# Substitutions at a nanobody interface with a carrier domain

The target was a carrier domain-containing protein from Cyanophyceae.

Target sequence: MTREKIQEKISQILLENLPNAHPEDLSDNIELYSLGLDSLNAVSIVLGLEEIFGFEFEMDEISHERFITMGNITQLIEEKIVKS

Starting nanobody, numbered sequentially along the chain: QVQLVESGGGLVQPGGSLRLSCAASGITIPAYLSGWYRQAPGKQRELVARSRIRRPPSYADSVKGRFTISRDNDKSTVYLQMNSLKPEDTAVYYCNIVYFDPELGFWEQSWGQGTQVTVSS

Computed backbone of the complex, before any changes:
Amino acid sequence: MTREKIQEKISQILLENLPNAHPEDLSDNIELYSLGLDSLNAVSIVLGLEEIFGFEFEMDEISHERFITMGNITQLIEEKIVKS
Amino acid sequence: QVQLVESGGGLVQPGGSLRLSCAASGITIPAYLSGWYRQAPGKQRELVARSRIRRPPSYADSVKGRFTISRDNDKSTVYLQMNSLKPEDTAVYYCNIVYFDPELGFWEQSWGQGTQVTVSS
Repeated sequence: MTREKIQEKISQILLENLPNAHPEDLSDNIELYSLGLDSLNAVSIVLGLEEIFGFEFEMDEISHERFITMGNITQLIEEKIVKS
Repeated sequence: QVQLVESGGGLVQPGGSLRLSCAASGITIPAYLSGWYRQAPGKQRELVARSRIRRPPSYADSVKGRFTISRDNDKSTVYLQMNSLKPEDTAVYYCNIVYFDPELGFWEQSWGQGTQVTVSS
């Protein structure tokens, strides 16, 4: 799966769950907190990523450094796909 | 900040049962991931049971069929029912949760202090 396709799927999940997310603003450096991340949509985003990519995150894969930006999530997904 | 308190450990004979409880405070929504780990003296901490929100639980092979993880969201409590206990189950048992902390704006992991389980005749 290409990085472009991975980010397309991530963008779908973010747009569905973050109230301030717009397609033109989604770039590697965009911080999810600035898009209205909260305790409810944070869980929904993780569950949505697991569903759309077909895996489950391990405990150490869900950390504050890994979920700050869209680029962080992209790298985590790339690593997860390579390992599976 | 979430605080976890384990209880229900103790001394039990082989073949006996114990029910461990892990009470969580400060959570306003269910944790994404909850788990029980154990550590025997001189060994590394190992996963025993894991519960994910909206998914079936999973278990280490050594405890499948004997241990059951469950939770009561109304009490913010995670349980581990341990049946058919063996001497090799002797360890300190820790609960753990993964959750999003809205005050910090980050995903967090919390651990309890541990409760001793000793299986001996």

All structures and binding outcomes here were predicted by computation, not measured.

## The binder's aromatic contacts

The first variant changed arginine 50 to tyrosine in CDR2, and phenylalanine 100 to asparagine and tryptophan 107 to phenylalanine in CDR3. Arg50 had formed a salt bridge with target Glu58, Phe100 had covered target Leu37, Asp38, Ser39 and Ala42, and Trp107 had rested against target Ala42, Val43, Val46, Ile62 and Phe67. Introducing these substitutions decreased predicted affinity. No reliable pose emerged to separate their effects, and the starting design was kept.

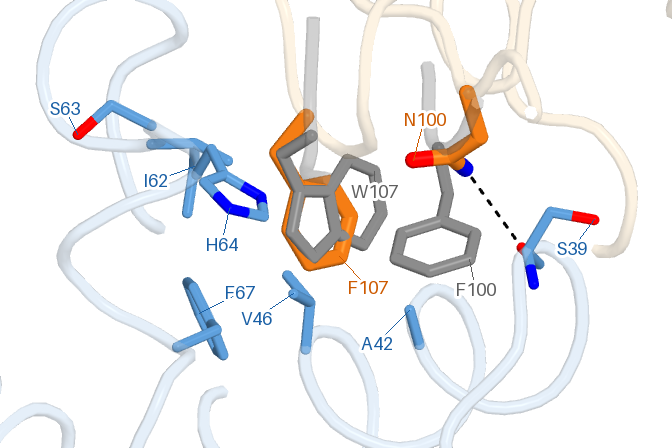
Tryptophan 107 to phenylalanine and phenylalanine 100 to asparagine near target Ser39, Ala42 and Phe67, with old side chains gray, new ones orange and target residues blue. In every panel, a dashed line is a polar contact in that particular model; the text counts only contacts that most of the models share.

Tyrosine 32 to valine, in CDR1, was combined with asparagine 96 to isoleucine and glutamine 109 to leucine in CDR3. Tyr32 had touched target Val46, Leu47 and Ile62 and hydrogen-bonded to Glu50; the other two had touched target Met59. This yielded a binder predicted to grip less firmly than the starting design. Its placement was uncertain, but the lost polar groups may have mattered.

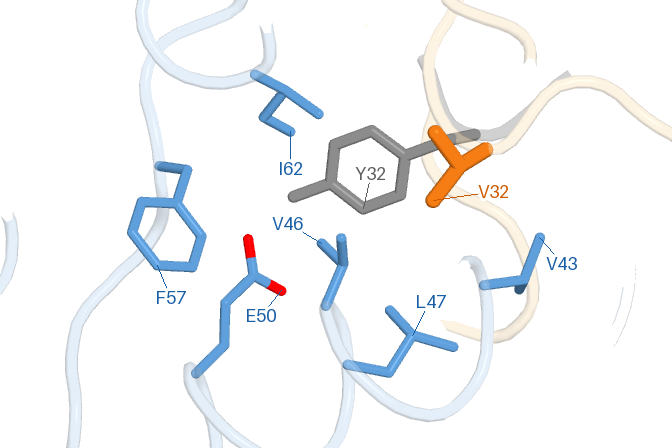
Tyrosine 32 to valine near target Val46, Leu47 and Glu50.

Phenylalanine 106 to glycine removed a CDR3 ring that had leaned on target His64. Predicted engagement of the target intensified, making this the best design so far. Gly106 only grazed that histidine, and binder Ile29 left target Leu40. The contacts did not explain the gain, though glycine's flexibility may have helped the loop settle.

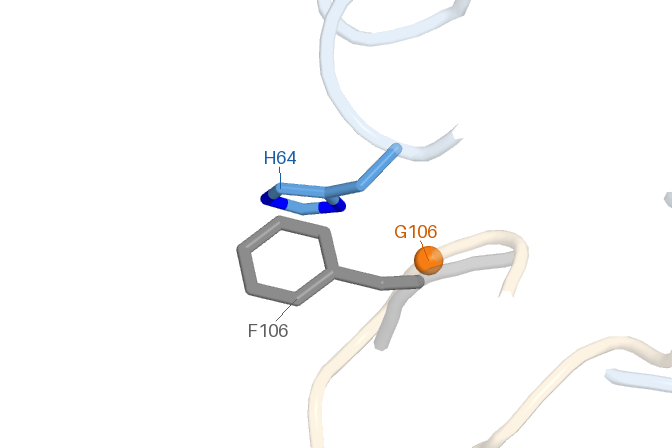
Phenylalanine 106 to glycine beside target His64.

Phenylalanine 100 to isoleucine replaced the ring lying across target Leu37 through Ser39 and Ala42. Grafting it onto the best design so far greatly loosened the predicted grip, leaving no dependable pose. Isoleucine is also hydrophobic, so the site probably favored a broad, flat side chain over a branched one.

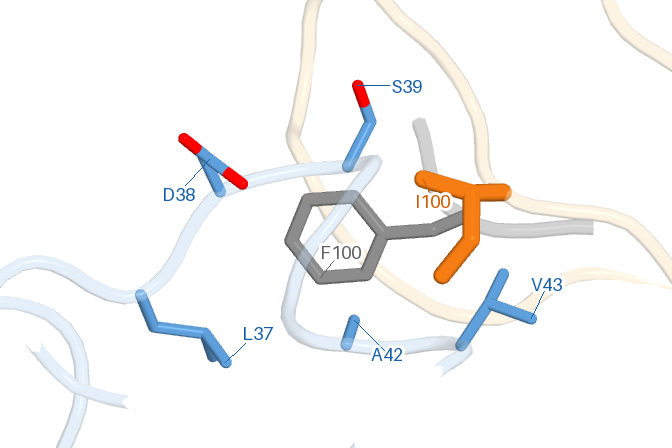
Phenylalanine 100 to isoleucine near target Leu37, Ser39 and Ala42.

Tyrosine 32 to arginine altered the residue that bonded to target Glu50 and packed against Val46, Leu47 and Ile62. The substitution sharply decreased predicted affinity, and the binder could not be placed with confidence. Arginine can pair with glutamate, but its charge presumably suited the hydrophobic surroundings poorly.

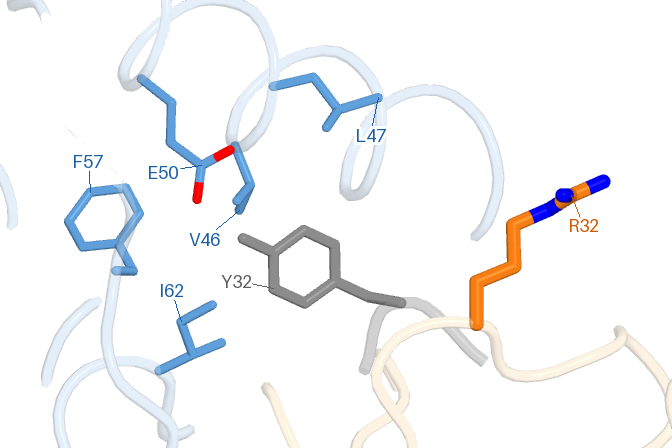
Tyrosine 32 to arginine, overlaid on the earlier pose, near target Val46, Leu47 and Glu50.

## The acidic patch and the surface around target Met59

The next variant changed arginine 52 to glutamate, arginine 55 to tyrosine and phenylalanine 100 to tyrosine. Both CDR2 arginines had formed salt bridges with target Glu50 and Glu56, while Phe100 had covered the target's Ser39 loop. The resulting binder was predicted to grip far less firmly, and its pose was unresolved. Removing positive charge and presenting an acid to acidic residues was a plausible cause.

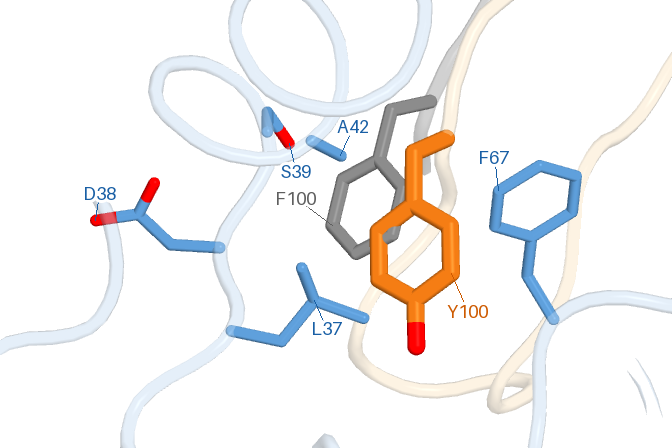
Phenylalanine 100 to tyrosine near target Leu37, Asp38 and Ser39.

Tyrosine 32 to serine accompanied valine 98 to isoleucine and glutamate 108 to glutamine in CDR3. Tyr32 had lain against the target's Val46 helix, Val98 had touched target Met59 and Ile62, and Glu108 had skimmed target His64. Modelled engagement waned markedly, with no trustworthy pose. Serine was probably too small to replace the ring, although the other substitutions may have contributed.

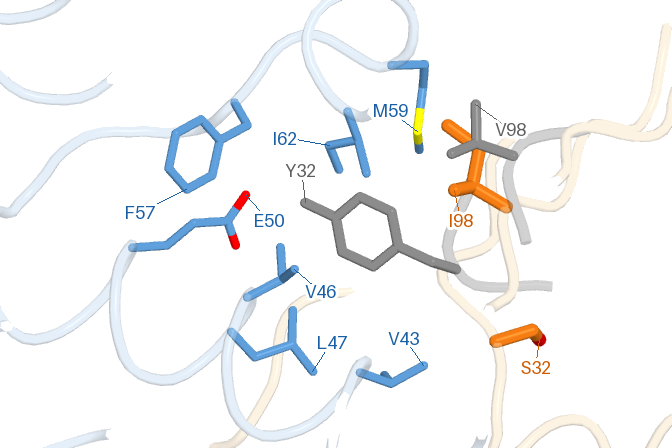
Tyrosine 32 to serine and valine 98 to isoleucine near target Val46, Met59 and Ile62.

Arginine 52 to alanine was tried with phenylalanine 100 to tyrosine and glycine 106 to methionine. Arg52 had bonded to target Glu50, Glu56 and the Phe57 backbone, Phe100 had covered the target's Ser39 loop, and Gly106 had grazed target His64. Grafting these on greatly weakened the predicted grip. Tyr100 preserved the ring's contacts and Met106 reached the histidine, but Ala52 made no lasting contact. The missing salt bridges were a likely cost in this pose.

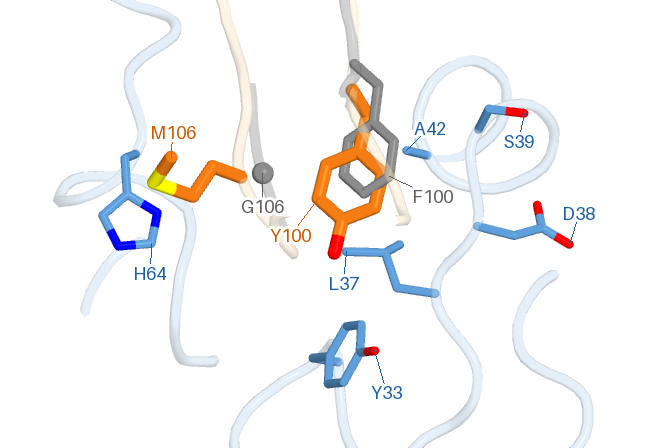
Phenylalanine 100 to tyrosine and glycine 106 to methionine near target Ser39 and His64.

Glutamine 109 to arginine replaced a residue that touched target Met59 and hydrogen-bonded to its backbone. Introducing it decreased predicted affinity substantially, and no convincing pose remained. The longer, charged side chain may not have fitted where the amide had.

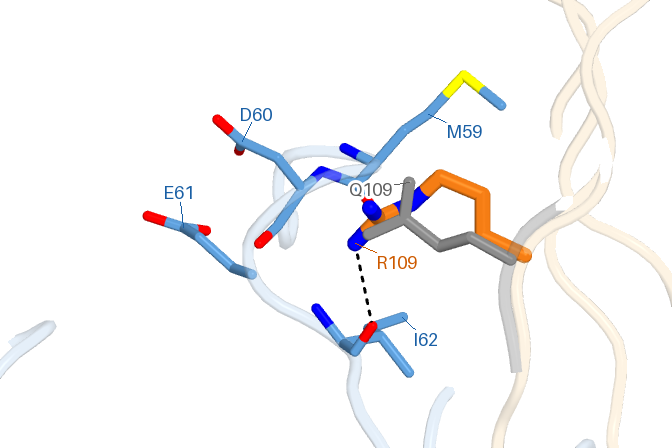
Glutamine 109 to arginine near target Met59 and Asp60.

Arginine 54 to lysine, in CDR2, was joined by phenylalanine 100 to tyrosine and glycine 106 to lysine. The old residues had respectively touched target Leu47, covered the target's Ser39 loop and grazed target His64. This yielded a binder expected to grip less firmly. Tyr100 kept the ring's contacts, Lys106 met target His64 and binder Pro30 reached target Leu40. However, Lys54 scarcely reached target Leu47, and binder Trp107 lost a backbone hydrogen bond to the histidine, perhaps because replacing glycine reshaped the loop.

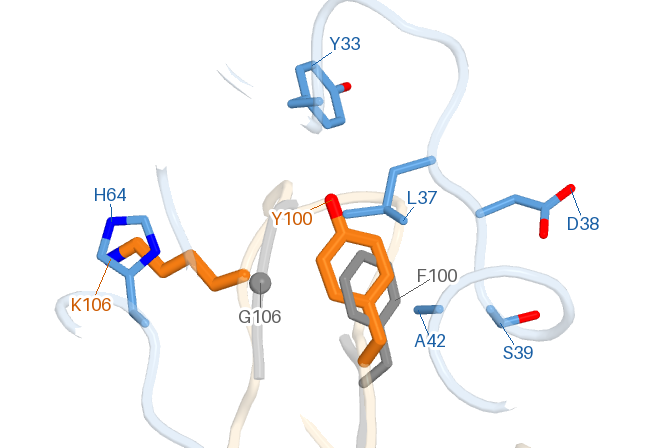
Phenylalanine 100 to tyrosine and glycine 106 to lysine near target Ser39 and His64.

## The target's Ser39 loop and neighboring helix

Alanine 31 to asparagine, in CDR1, came with phenylalanine 100 to tyrosine and glycine 105 to histidine in CDR3. Ala31 had lacked a stable contact, Phe100 had covered the target's Ser39 loop, and Gly105 had brushed target Tyr33 and His64. Predicted engagement intensified, and this became the best design so far. Asn31 hydrogen-bonded to target Ser39 and touched Leu40, Tyr100 retained the ring's contacts, and His105 packed against target Tyr33.

The pose also shifted. Binder Tyr32 released target Val46, Leu47 and Glu50, while binder Leu33 reached target Val43 and Leu47, and binder Arg50 paired with target Glu50. Broader coverage around the loop may have helped, but no substitution could be credited alone.

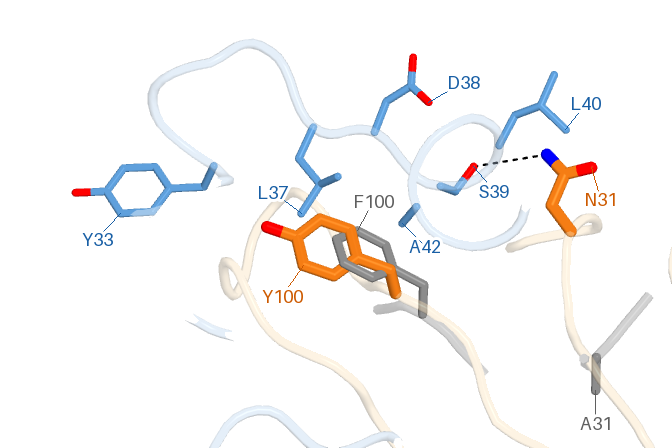
Phenylalanine 100 to tyrosine and alanine 31 to asparagine near target Ser39, Leu40 and Ala42.

Tyrosine 100 to asparagine exchanged the ring over target Leu37 through Ser39 and Ala42 for a small amide. Grafting it on loosened the predicted grip considerably. Asn100 hydrogen-bonded to target Tyr33 but kept only Ala42 of the former partners, and binder Asn31 moved from target Ser39 to the Leu40 backbone. The new bonding apparently could not repay the lost packing.

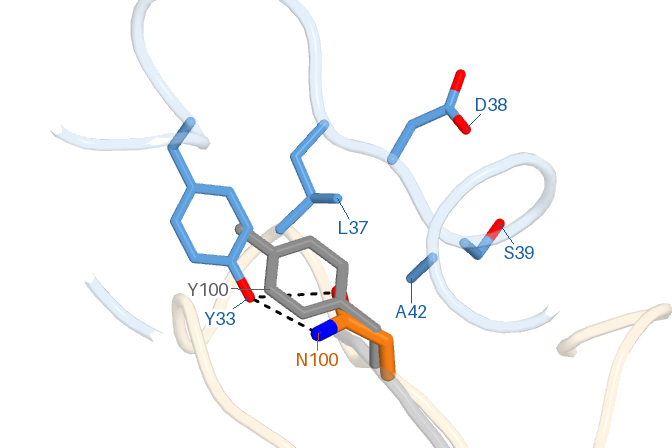
Tyrosine 100 to asparagine near target Tyr33, Ser39 and Ala42.

Leucine 33 to isoleucine altered a CDR1 residue touching target Val43, Leu47 and Met59. Introducing it left predicted affinity essentially unchanged, and leucine was retained. Ile33 touched the same residues, suggesting that this hydrophobic patch accepted either branching pattern.

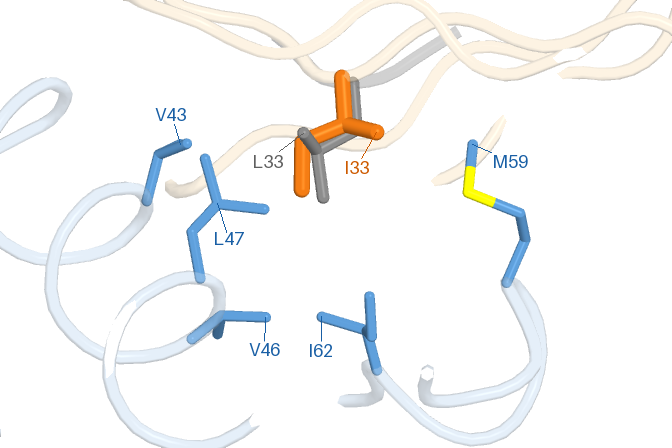
Leucine 33 to isoleucine near target Val43, Leu47 and Met59.

## CDR2 and the margins of the interface

Another variant changed serine 34 to tyrosine, arginine 55 to lysine and valine 98 to isoleucine. Ser34, in CDR1, had grazed target Met59; Arg55 now touched target Leu47 and paired with Glu51; Val98 had contacted target Met59 and Ile62. The combination yielded a binder predicted to grip much less firmly, without a credible pose. Lysine conserved the charge, so crowding near the methionine was one possible explanation.

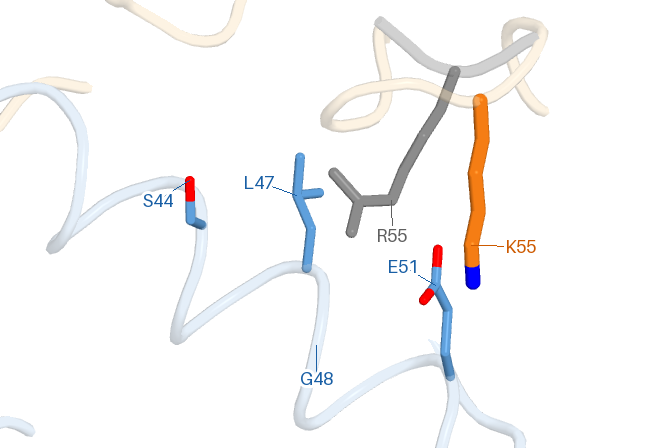
Arginine 55 to lysine, overlaid on the earlier pose, near target Leu47 and Glu51.

Arginine 55 to asparagine and serine 58 to glutamine, in CDR2, were combined with isoleucine 97 to valine in CDR3. Arg55 had engaged target Leu47 and Glu51, Ser58 had hydrogen-bonded to target Glu56, and Ile97 had brushed target Met59. Computed engagement waned steeply. Gln58 kept its hydrogen bond, but Val97 lost contact and Asn55 hardly reached target Glu51. The lost salt bridge may have outweighed contacts gained elsewhere with target Leu47 and Met59.

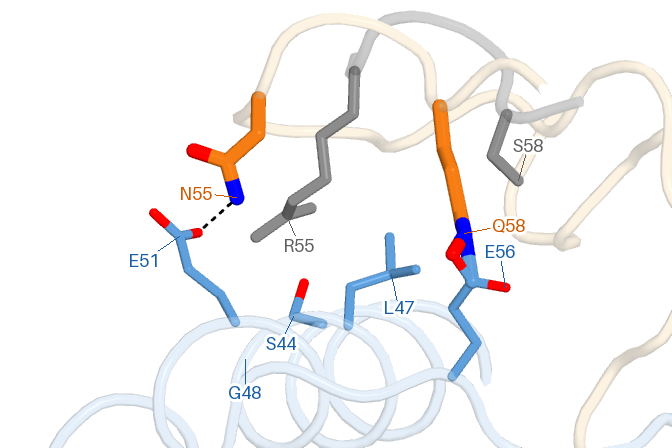
Arginine 55 to asparagine and serine 58 to glutamine near target Glu51 and Glu56.

Serine 34 to leucine, histidine 105 to tyrosine and glutamine 109 to valine replaced residues near target Met59, Tyr33 and Asp60, respectively. Grafting them on loosened the predicted grip. Leu34 made no lasting contact, Tyr105 stayed against target Tyr33, and Val109 touched target Ser63 instead. These modest differences offered no clear explanation.

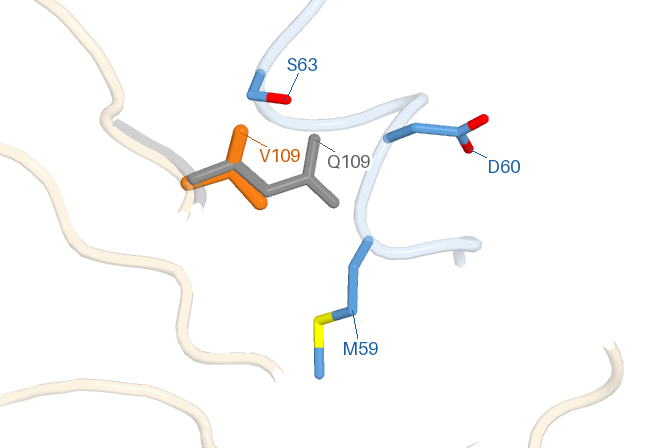
Glutamine 109 to valine near target Asp60 and Ser63.

## The CDR1 and CDR3 loops

Asparagine 31 to histidine was tested with serine 34 to alanine and tyrosine 100 to leucine. Asn31 had hydrogen-bonded to target Ser39, Ser34 had skimmed target Met59, and Tyr100 had covered the target's Ser39 loop. Introducing them greatly decreased predicted affinity. His31 touched only target Leu40, and Ala34 lost contact. Leu100 kept the ring's partners and added target Tyr33, so the same neighbors may have concealed a poorer fit, although the lost hydrogen bond could also have mattered.

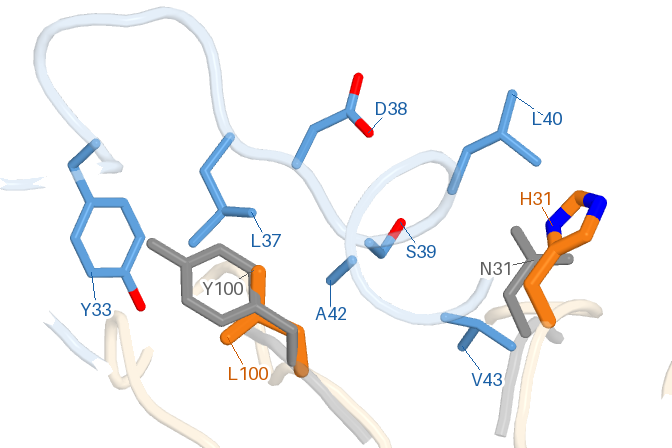
Tyrosine 100 to leucine and asparagine 31 to histidine near target Ser39, Leu40 and Ala42.

Arginine 52 to alanine was combined with proline 102 to aspartate and tryptophan 107 to phenylalanine. Arg52 by now touched only target Leu47, Pro102 in CDR3 had brushed the target's Ser39 loop, and Trp107 had filled the surface around target Val46, Ile62 and Phe67. This yielded a binder predicted to grip far more firmly, which became the best design so far.

Asp102 hydrogen-bonded to the side chain and backbone of target Ser39, while binder Asn31 moved to the target's Leu40 backbone. Phe107 retained most of tryptophan's partners and formed a backbone hydrogen bond with target His64. Ala52 still touched target Leu47, and binder Arg50 gained a salt bridge to target Glu56. Carboxylates accept hydrogen bonds well, making Asp102 a plausible contributor, though its effect was not isolated. Alanine 52 was probably tolerable because the arginine's salt bridges had already gone.

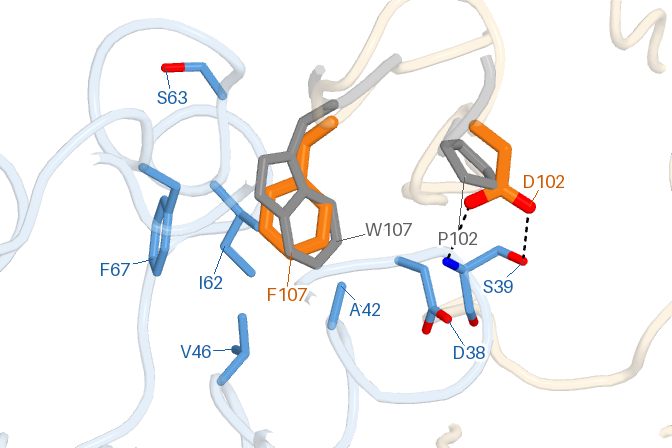
Tryptophan 107 to phenylalanine and proline 102 to aspartate near target Ser39, Ile62 and Phe67.

Threonine 28 to isoleucine, in CDR1, accompanied glutamate 103 to serine and glutamine 109 to glycine in CDR3. Only Gln109 had approached the target, grazing Met59 and Asp60. Predicted engagement persisted nearly unchanged, and the substitutions were not retained. None of the new residues made stable contact, suggesting that these positions were peripheral in this pose.

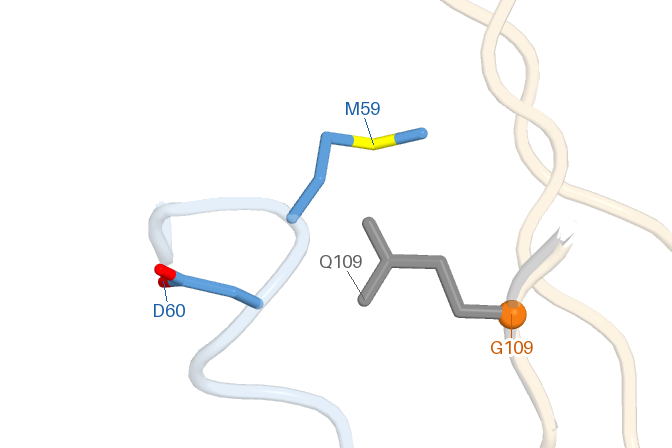
Glutamine 109 to glycine near target Met59 and Asp60.

## The interface as a whole

The best design overall carried Asn31, Ala52, Tyr100, Asp102, His105, Gly106 and Phe107. It had a confidently modelled interface and was predicted to bind far better than the start.

Final sequence: QVQLVESGGGLVQPGGSLRLSCAASGITIPNYLSGWYRQAPGKQRELVARSAIRRPPSYADSVKGRFTISRDNDKSTVYLQMNSLKPEDTAVYYCNIVYYDDELHGFEQSWGQGTQVTVSS

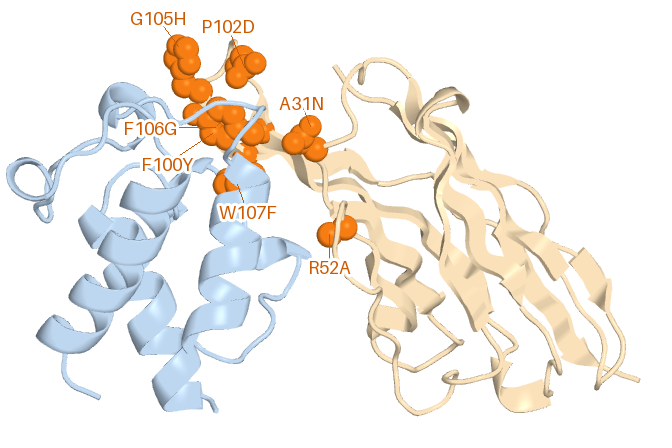
The final complex, with the target pale blue, the binder pale orange and side chains differing from the start as orange spheres.

The predictions favored an aromatic ring at binder position 100 over the target's Ser39 loop, flanked by hydrogen-bonding partners at 31 and 102, with His105 against target Tyr33. Binder Phe107, Leu33 and Val98 covered the hydrophobic surface containing target Val43, Val46, Met59, Ile62 and Phe67; isoleucine served about equally at 33. Binder Arg50 and Arg55 complemented target Glu50, Glu56 and Glu51, and glycine was favored at 106.

The predictions argued against isoleucine or asparagine at binder position 100 and, in the earlier pose, against arginine at 32 or 109. Variants that replaced Arg55 or put a large side chain at 106 also fared worse, though always alongside other substitutions.